Side-chain changes in a minibinder against an SCP2 domain-containing protein

The target is an SCP2 domain-containing protein from Actinomycetes.

Target sequence: MTPAVLRDLVNADEALVRRGRLVRGTVRIDVGGERWYLTIEQGRIAEAGTEVPGGAQTRLSLSAGQEEWDAFWEAEPRPGHHDLMALLRRRVLTVEGDTHLFMSHLRYIKDVLEKPRSVATRRIPS

Starting binder sequence: MFEVLRRFRRKLERAAREGKKGEPVPLTINLKGISDEELDYTLRRAGRLAREYSARVRIEFVN

Computed backbone of the complex, before any changes:
Amino acid sequence: MTPAVLRDLVNADEALVRRGRLVRGTVRIDVGGERWYLTIEQGRIAEAGTEVPGGAQTRLSLSAGQEEWDAFWEAEPRPGHHDLMALLRRRVLTVEGDTHLFMSHLRYIKDVLEKPRSVATRRIPS
Amino acid sequence: MFEVLRRFRRKLERAAREGKKGEPVPLTINLKGISDEELDYTLRRAGRLAREYSARVRIEFVN
């Protein structure tokens, strides 16, 4: 999973983009030791990468270890790994910055961060 | 759950009355016994309250 793939997955979902139409600014996702910067314009991810965008301050950061994101992004995550709220309750997710943005647009943020599940490799039923 | 929102509203009202514009207001959430759904609801409602008061918020978790 890369920031560019996440951008394309989000931008292809017009209902999701519409849900986030009041969201603007740069959100940082810390995936283990790697920093992903998503610049959002009215719910659409205009830029996505690992380098700090020029001139814009990060409004919000969400940070967790690589193994937590790997578990969260499974096609069918286990209980405790399935929802950002579960990660918060287990204290493995840290939210910093503009917490108003996080609280006011929580559904949009969850939906964006759940998008990698749509391309996750599923276990073959036996 | 409603108790945390009621206390948070009182903190928002106090901050506004005392003119402490720009200082983050603490939202203290006790994680003991809270479900994912209750935490989600609490955060969403707190966000609406913070917007009503144009307040910055610091989220604090306790057990």
């Amino acid at each position: 999973m890369t920031p560019a793939v996440l951008r394309d997955l989000v931008n292809a979902d017009e209902a999701l983009v519409r849900r986030g139409r009041l969201v603007r600014g740069t959100v940082r996702i810390d995936v283990g030791g790697e920093r992903w910067y998503l610049t959002i314009e009215q719910g659409r991810i205009a830029e996505a990468g690992t380098e700090v965008p020029g001139g814009a301050q990060t409004r919000l950061s969400l940070s967790a270890g690589q193994e937590e994101w790997d578990a969260f992004w499974e096609a069918e995550p286990r209980p405790g790994h399935h929802d950002l709220m579960a990660l918060l309750r287990r204290r493995v997710l840290t939210v910093e910055g503009d917490t108003h943005l996080f609280m006011s647009h929580l559904r949009y943020i969850k939906d964006v961060l759940e998008k990698p599940r749509s391309v996750a490799t599923r276990r073959i039923p036996s | 759950m409603f108790e945390v929102l009621r206390r948070f509203r009182r903190k928002l009202e106090r901050a506004a009355r005392e003119g402490k514009k720009g200082e983050p207001v603490p939202l203290t959430i006790n994680l003991k016994g809270i479900s994912d759904e209750e935490l989600d609801y609490t955060l969403r409602r707190a966000g609406r309250l913070a917007r009503e008061y144009s307040a910055r918020v610091r989220i604090e978790f306790v057990n």

All structures and binding effects described here are computed, not measured.

Looking at D40E, R44Q and R51Y together, the predicted binding verdict is unfavorable relative to the starting design, which remains the parent. Binder E40 keeps the salt bridge that D40 makes with target K110, but the longer side chain also comes near the like-charged target D83. Q44 still rests on target L106 without placing a positive charge beside R107 and K110, and Y51 lies against target H100 as R51 does. Binder D36 loses its hydrogen bond to target H82. The new repulsion may outweigh the one relieved, although no change is isolated.

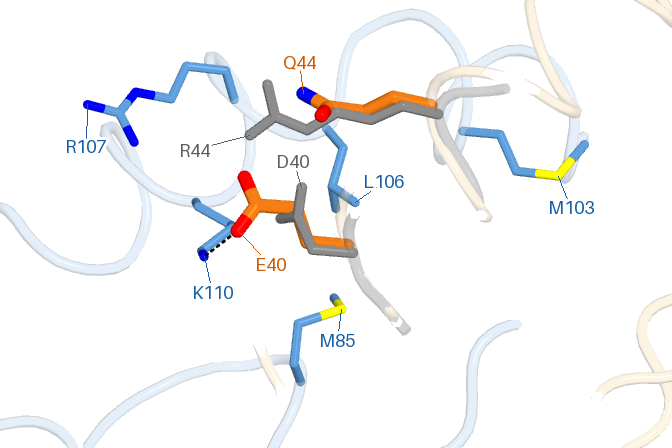
D40E and R44Q near target M85, L106, R107 and K110, with old side chains in gray, new ones in orange and target residues in blue. Dashes in these pictures mark polar contacts in a single prediction; the discussion ignores those that don't recur across predictions.

The binder bearing L43F, R44Y and N63E is predicted to stick to the target far less well than the parent. No reliable complex emerges. In the parent, L43 sits in the second helix against the hydrophobic target residues M85, M103 and L106, R44 adjoins L106, and N63 hydrogen-bonds to target R91. Neighboring aromatic rings might crowd this surface, but the effect cannot be separated from that of N63E.

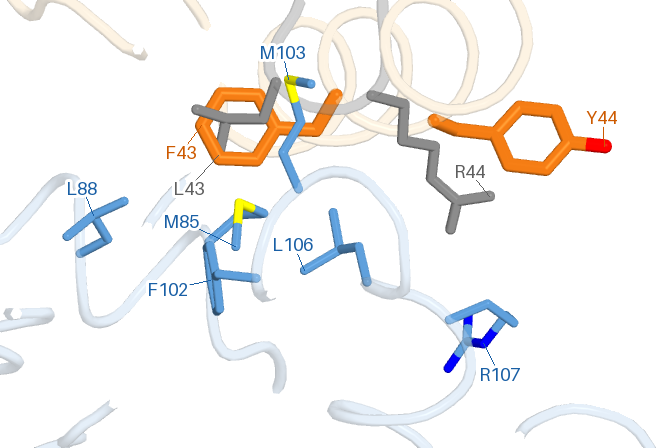
L43F and R44Y with target M85, L88, M103 and L106.

With D36E alone, the computed binding verdict is a worsening. Binder D36, in the second helix, forms a salt bridge with target R89 and a hydrogen bond to the backbone of A86. Glutamate loses both while keeping the contacts with target H82 and M85, and binder I34 and L39 no longer lean on R89. The charge is unchanged, so the extra methylene probably carries the carboxylate past its partners.

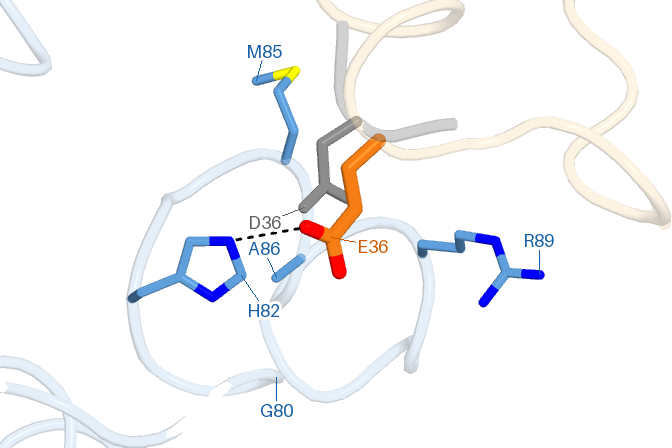
D36E with target H82, M85, A86 and R89.

The L43T variant is likely to bind far less avidly than the parent. The model cannot place it with confidence. Threonine is shorter, more polar and less suited to a helix than leucine, and it presumably fails to cover the hydrophobic patch formed by target M85, M103 and L106.

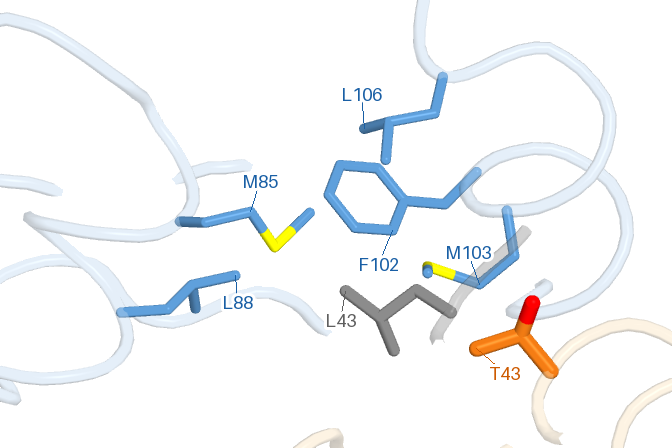
L43T with target M85, M103 and L106.

Judged against the parent, the L27F, I34F and L43F variant has a looser predicted hold on the target. F27, in the first strand, settles against target M103, which L27 only grazes. In the loop, F34 keeps the backbone hydrogen bond to target R89 but no longer packs against it. F43 retains target M85 and M103 and trades L106 for L88, while binder L39 loses L88. Phenylalanine can thus be accommodated at 43, though perhaps at the expense of neighboring contacts.

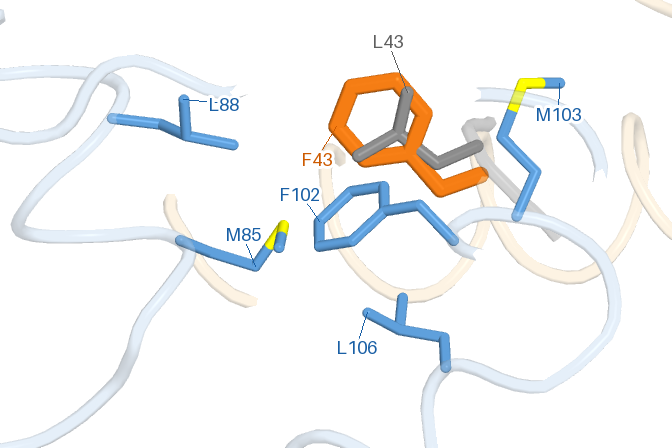
L43F with target M85, L88, M103 and L106.

For D36E, G47W and F61I, the model indicates severely impaired binding. It finds no dependable arrangement of the two chains. D36E is already unfavorable alone. In addition, tryptophan adds great bulk where binder G47 skirts target H100, M103 and S104, and isoleucine removes the ring that F61 sets against target L88. Either could deepen the loss.

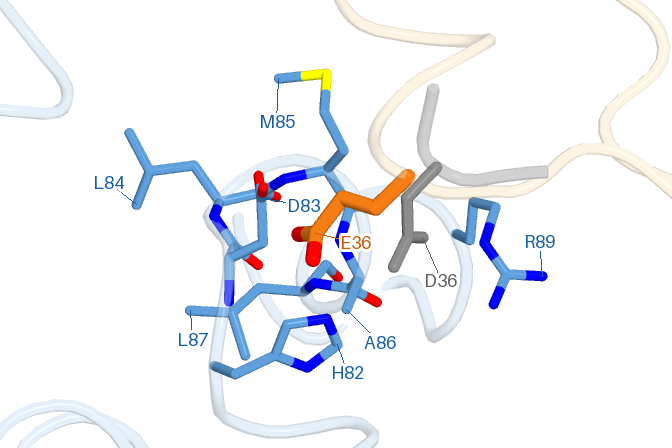
D36E with target H82, M85, A86 and R89.

Looking at D36A, R58Y and F61I, the predicted verdict is strongly unfavorable. The binder's position becomes uncertain. Alanine cannot reproduce the polar bonds from D36 to target H82, A86 and R89, and the F61 ring is again absent, whereas binder R58 only brushes target T99 in the parent. The changes at 36 and 61 are the likelier causes, but neither is tested alone.

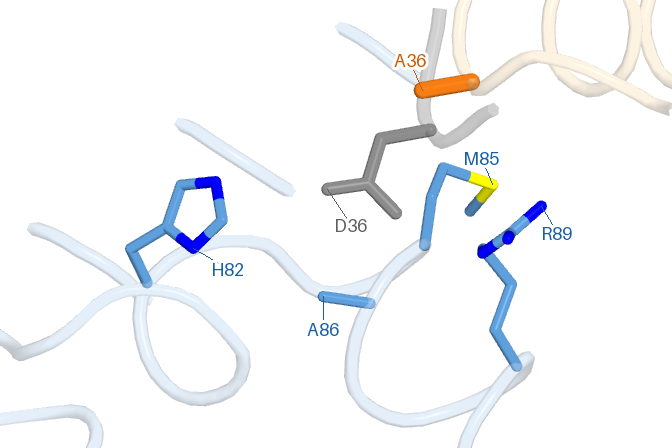
D36A with target H82, M85, A86 and R89.

The binder bearing G47P is predicted to stick far better than the parent, and it becomes the new parent. Proline, in the second helix, packs against target M103, which glycine scarcely reaches. The second strand also rearranges its contacts: binder R56 gains a salt bridge with target D98 and lies against H100, although it approaches the like-charged target R59. Hydrogen bonds are lost from binder D36 to target H82, and from the V57 and F61 backbones to target T99 and R91, respectively. Proline often disrupts helices, but here its compact nonpolar ring may fill a small gap and reseat the strand.

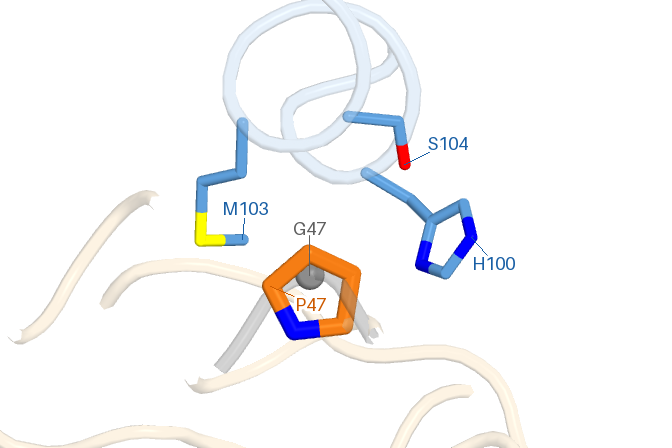
G47P with target H100, M103 and S104.

With A16L, R51E and R58H, the computed verdict is a marked worsening. Binder position 16, in the first helix, stays out of steady contact with the target. E51 gains a hydrogen bond to target H100 and H58 gains one to T99, while binder L31 and I34 stop packing against target R89. The added bonds evidently do not compensate, and the contacts leave the size of the loss unexplained.

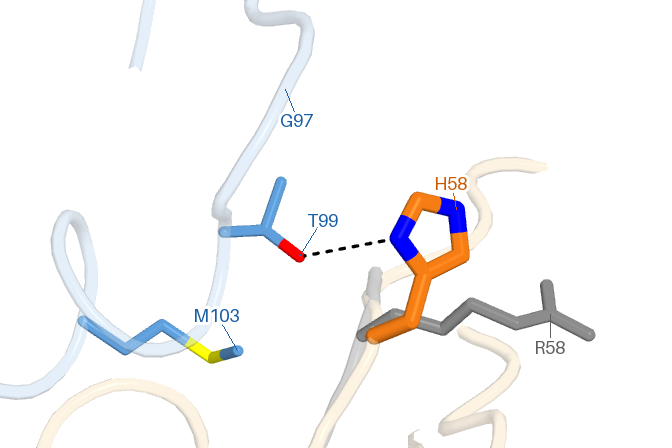
R58H with target G97, T99 and M103.

The P47F variant is likely to bind much less avidly than the parent. No credible binding mode is found. Phenylalanine is hydrophobic but much larger than proline, suggesting that the space beside target M103 is too tight for an aromatic ring, or that proline's effect on the backbone is needed.

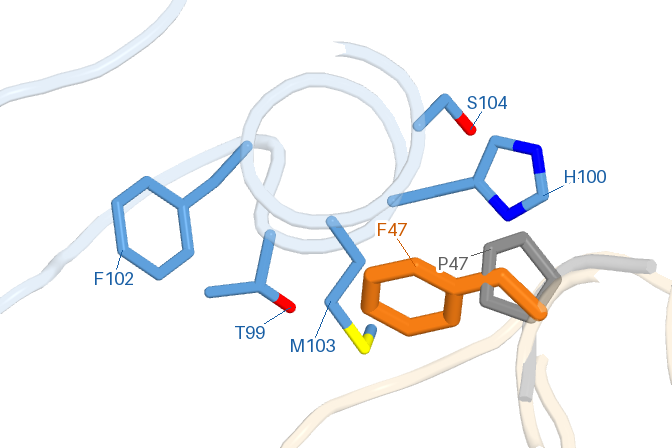
P47F with target H100, M103 and S104.

Judged against the parent, the predicted hold of the R58H variant is neither firmer nor looser, and the change is not kept. Histidine, in the second strand, turns a glancing contact with target T99 into a hydrogen bond, while binder L31 loses its packing against target R89. This implies that the earlier loss with A16L, R51E and R58H involves one or both of the other changes.

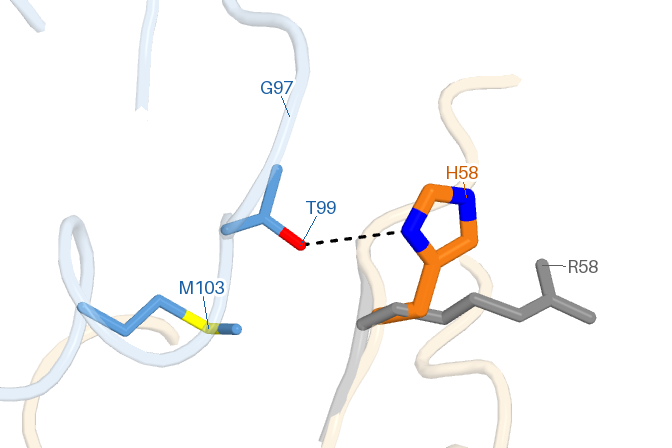
R58H with target G97, T99 and M103.

For D36E, A55Q and I59N, the model indicates greatly impaired binding. It yields no trustworthy complex. Binder A55 makes only slight contact with target H100 in the parent, but I59 lies against target T99, F102 and M103. Asparagine would put a polar amide on that largely nonpolar surface, plausibly compounding the cost of D36E.

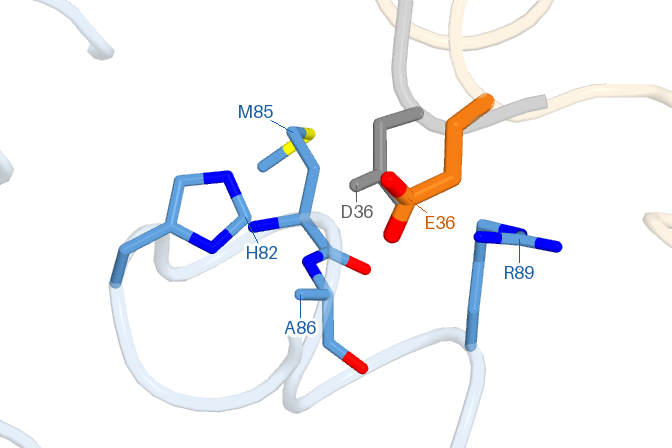
D36E with target H82, M85, A86 and R89.

Looking at L39T, D40E and P47D, the predicted verdict is strongly unfavorable. The binder shifts on the target. T39 gives up leucine's contacts with target M85, L88 and R89, and E40 no longer reaches M85 or K110. D47 hydrogen-bonds to target T99 and H100 instead of resting on M103. These polar bonds appear to be a poor exchange for the hydrophobic contacts of the second helix.

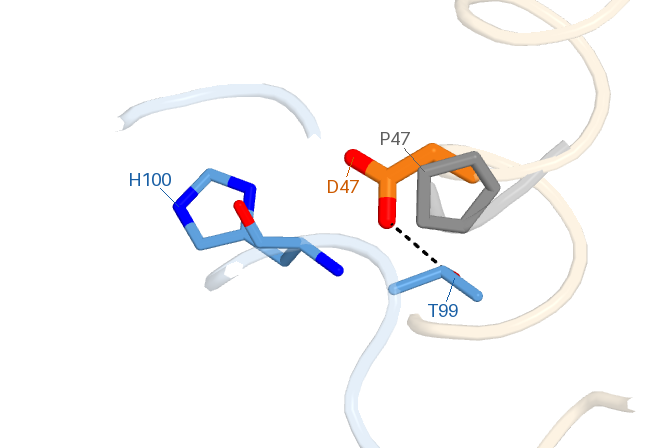
P47D with target T99 and H100.

The binder bearing L39W, R56Y and N63E is predicted to stick far less well than the parent. Its placement is unresolved. Tryptophan may be too large for the space that L39 occupies among target M85, L88 and R89, and tyrosine cannot replace the salt bridge from R56 to target D98. Glutamate at 63 could in principle pair with target R91, but the individual effects are unknown.

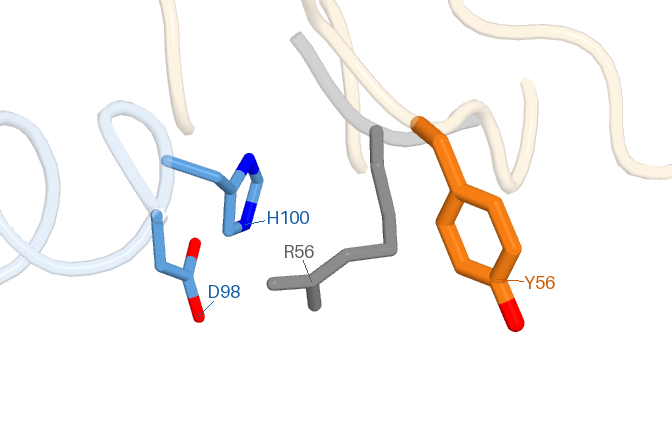
R56Y with target D98 and H100.

With T28P, I34V and I59V, the computed verdict is an improvement, and this variant becomes the parent. Binder position 28 has no lasting target contact as either residue. V34 preserves the packing and backbone hydrogen bond with target R89. V59 keeps its backbone bond to target T99 and its packing on T99 and M103, but loses F102. The contacts do not explain the gain; a stiffer backbone or an easier fit of the smaller side chains is possible.

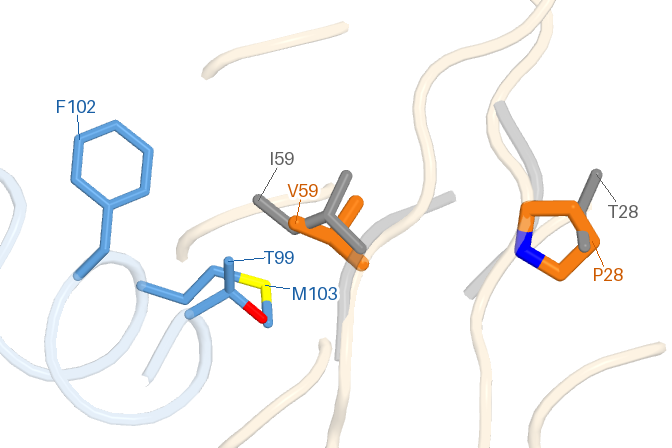
I59V and T28P, with target T99, F102 and M103.

The L27V, D40E and R58H variant is likely to bind far less avidly than the parent. It docks in a different way, with E40 against target M103 instead of M85 and K110, and H58 hydrogen-bonded to target E96. Position 27 has no steady target contact before or after. Since R58H alone is neutral in the previous parent, suspicion falls on D40E or on altered packing within the binder from L27V.

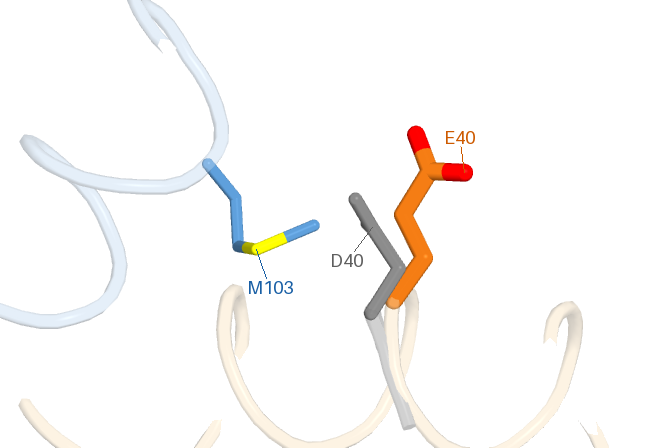
D40E with target M103.

Judged against the parent, the P47D variant has a far looser predicted hold. No convincing complex forms. P47 lies against target M103 and S104, and aspartate replaces its nonpolar ring with a charge that is probably costly to bury there. With the P47F result, this suggests that both size and chemistry matter at this position.

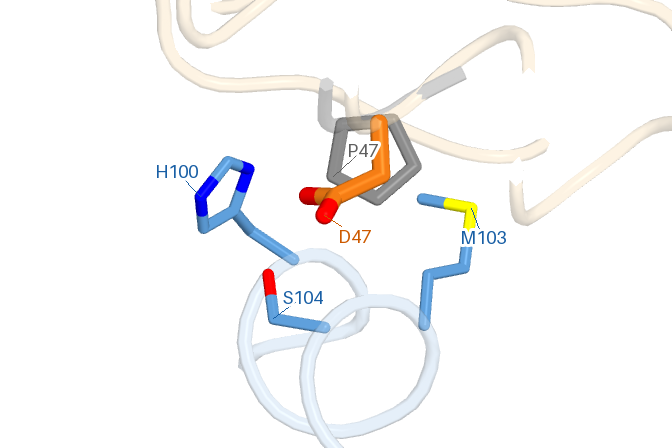
P47D with target H100, M103 and S104.

For A46S, R56N and V57E, the model indicates severely impaired binding. The binder finds no well-defined position. A46 only grazes target M103 in the parent, but asparagine at 56 removes the charge that pairs with target D98. Glutamate at 57 replaces a strand-favoring valine that packs against target H100 and M103 and bonds through its backbone to H100. Both could plausibly unseat the second strand.

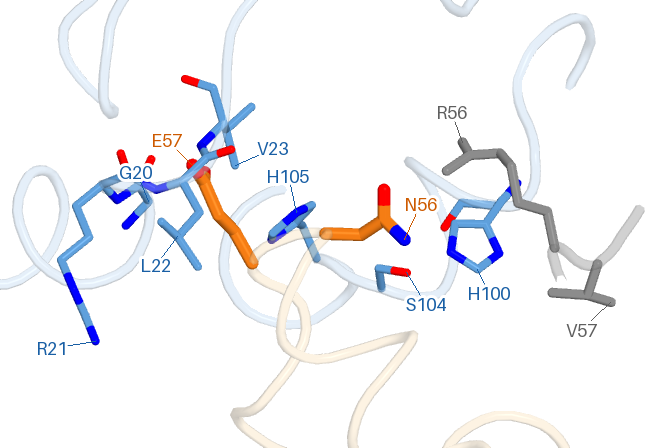
V57E and R56N, with target H100 and S104.

The best design overall carries T28P, I34V, G47P and I59V. It is predicted to bind far better than the starting design, and its interface is modelled with confidence.

Final binder sequence: MFEVLRRFRRKLERAAREGKKGEPVPLPINLKGVSDEELDYTLRRAPRLAREYSARVRVEFVN

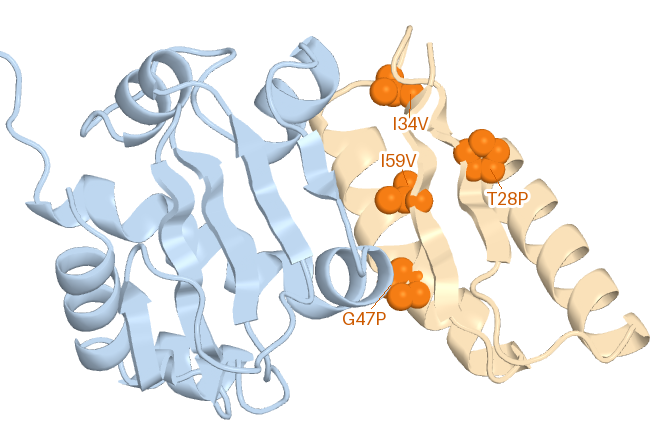
The final complex, with the target in pale blue, the binder in pale orange and the side chains that differ from the start as orange spheres.

The predictions favor a binder that covers target M85, L88, M103 and L106 with moderately sized nonpolar side chains: leucine at 39 and 43, proline at 47 and valine at 57 and 59, with F61 against L88. Around this core, they favor short aspartates at 36 and 40 for target R89 and K110, and arginine at 56 for target D98. Binder L31, V34 and N63 hold the edge formed by target R89 and R91, while the second strand's backbone bonds to T99 and H100. The evidence is most direct at 36, 43 and 47, where single changes argue against lengthening D36, making 43 small and polar, or putting an aromatic ring or an acid at 47. Combined changes also caution against glutamate at 40, much larger or polar residues at 39, polar residues at 57 and 59, and replacing R56 or F61. An extra peripheral hydrogen bond, as at 58, brings no predicted gain by itself.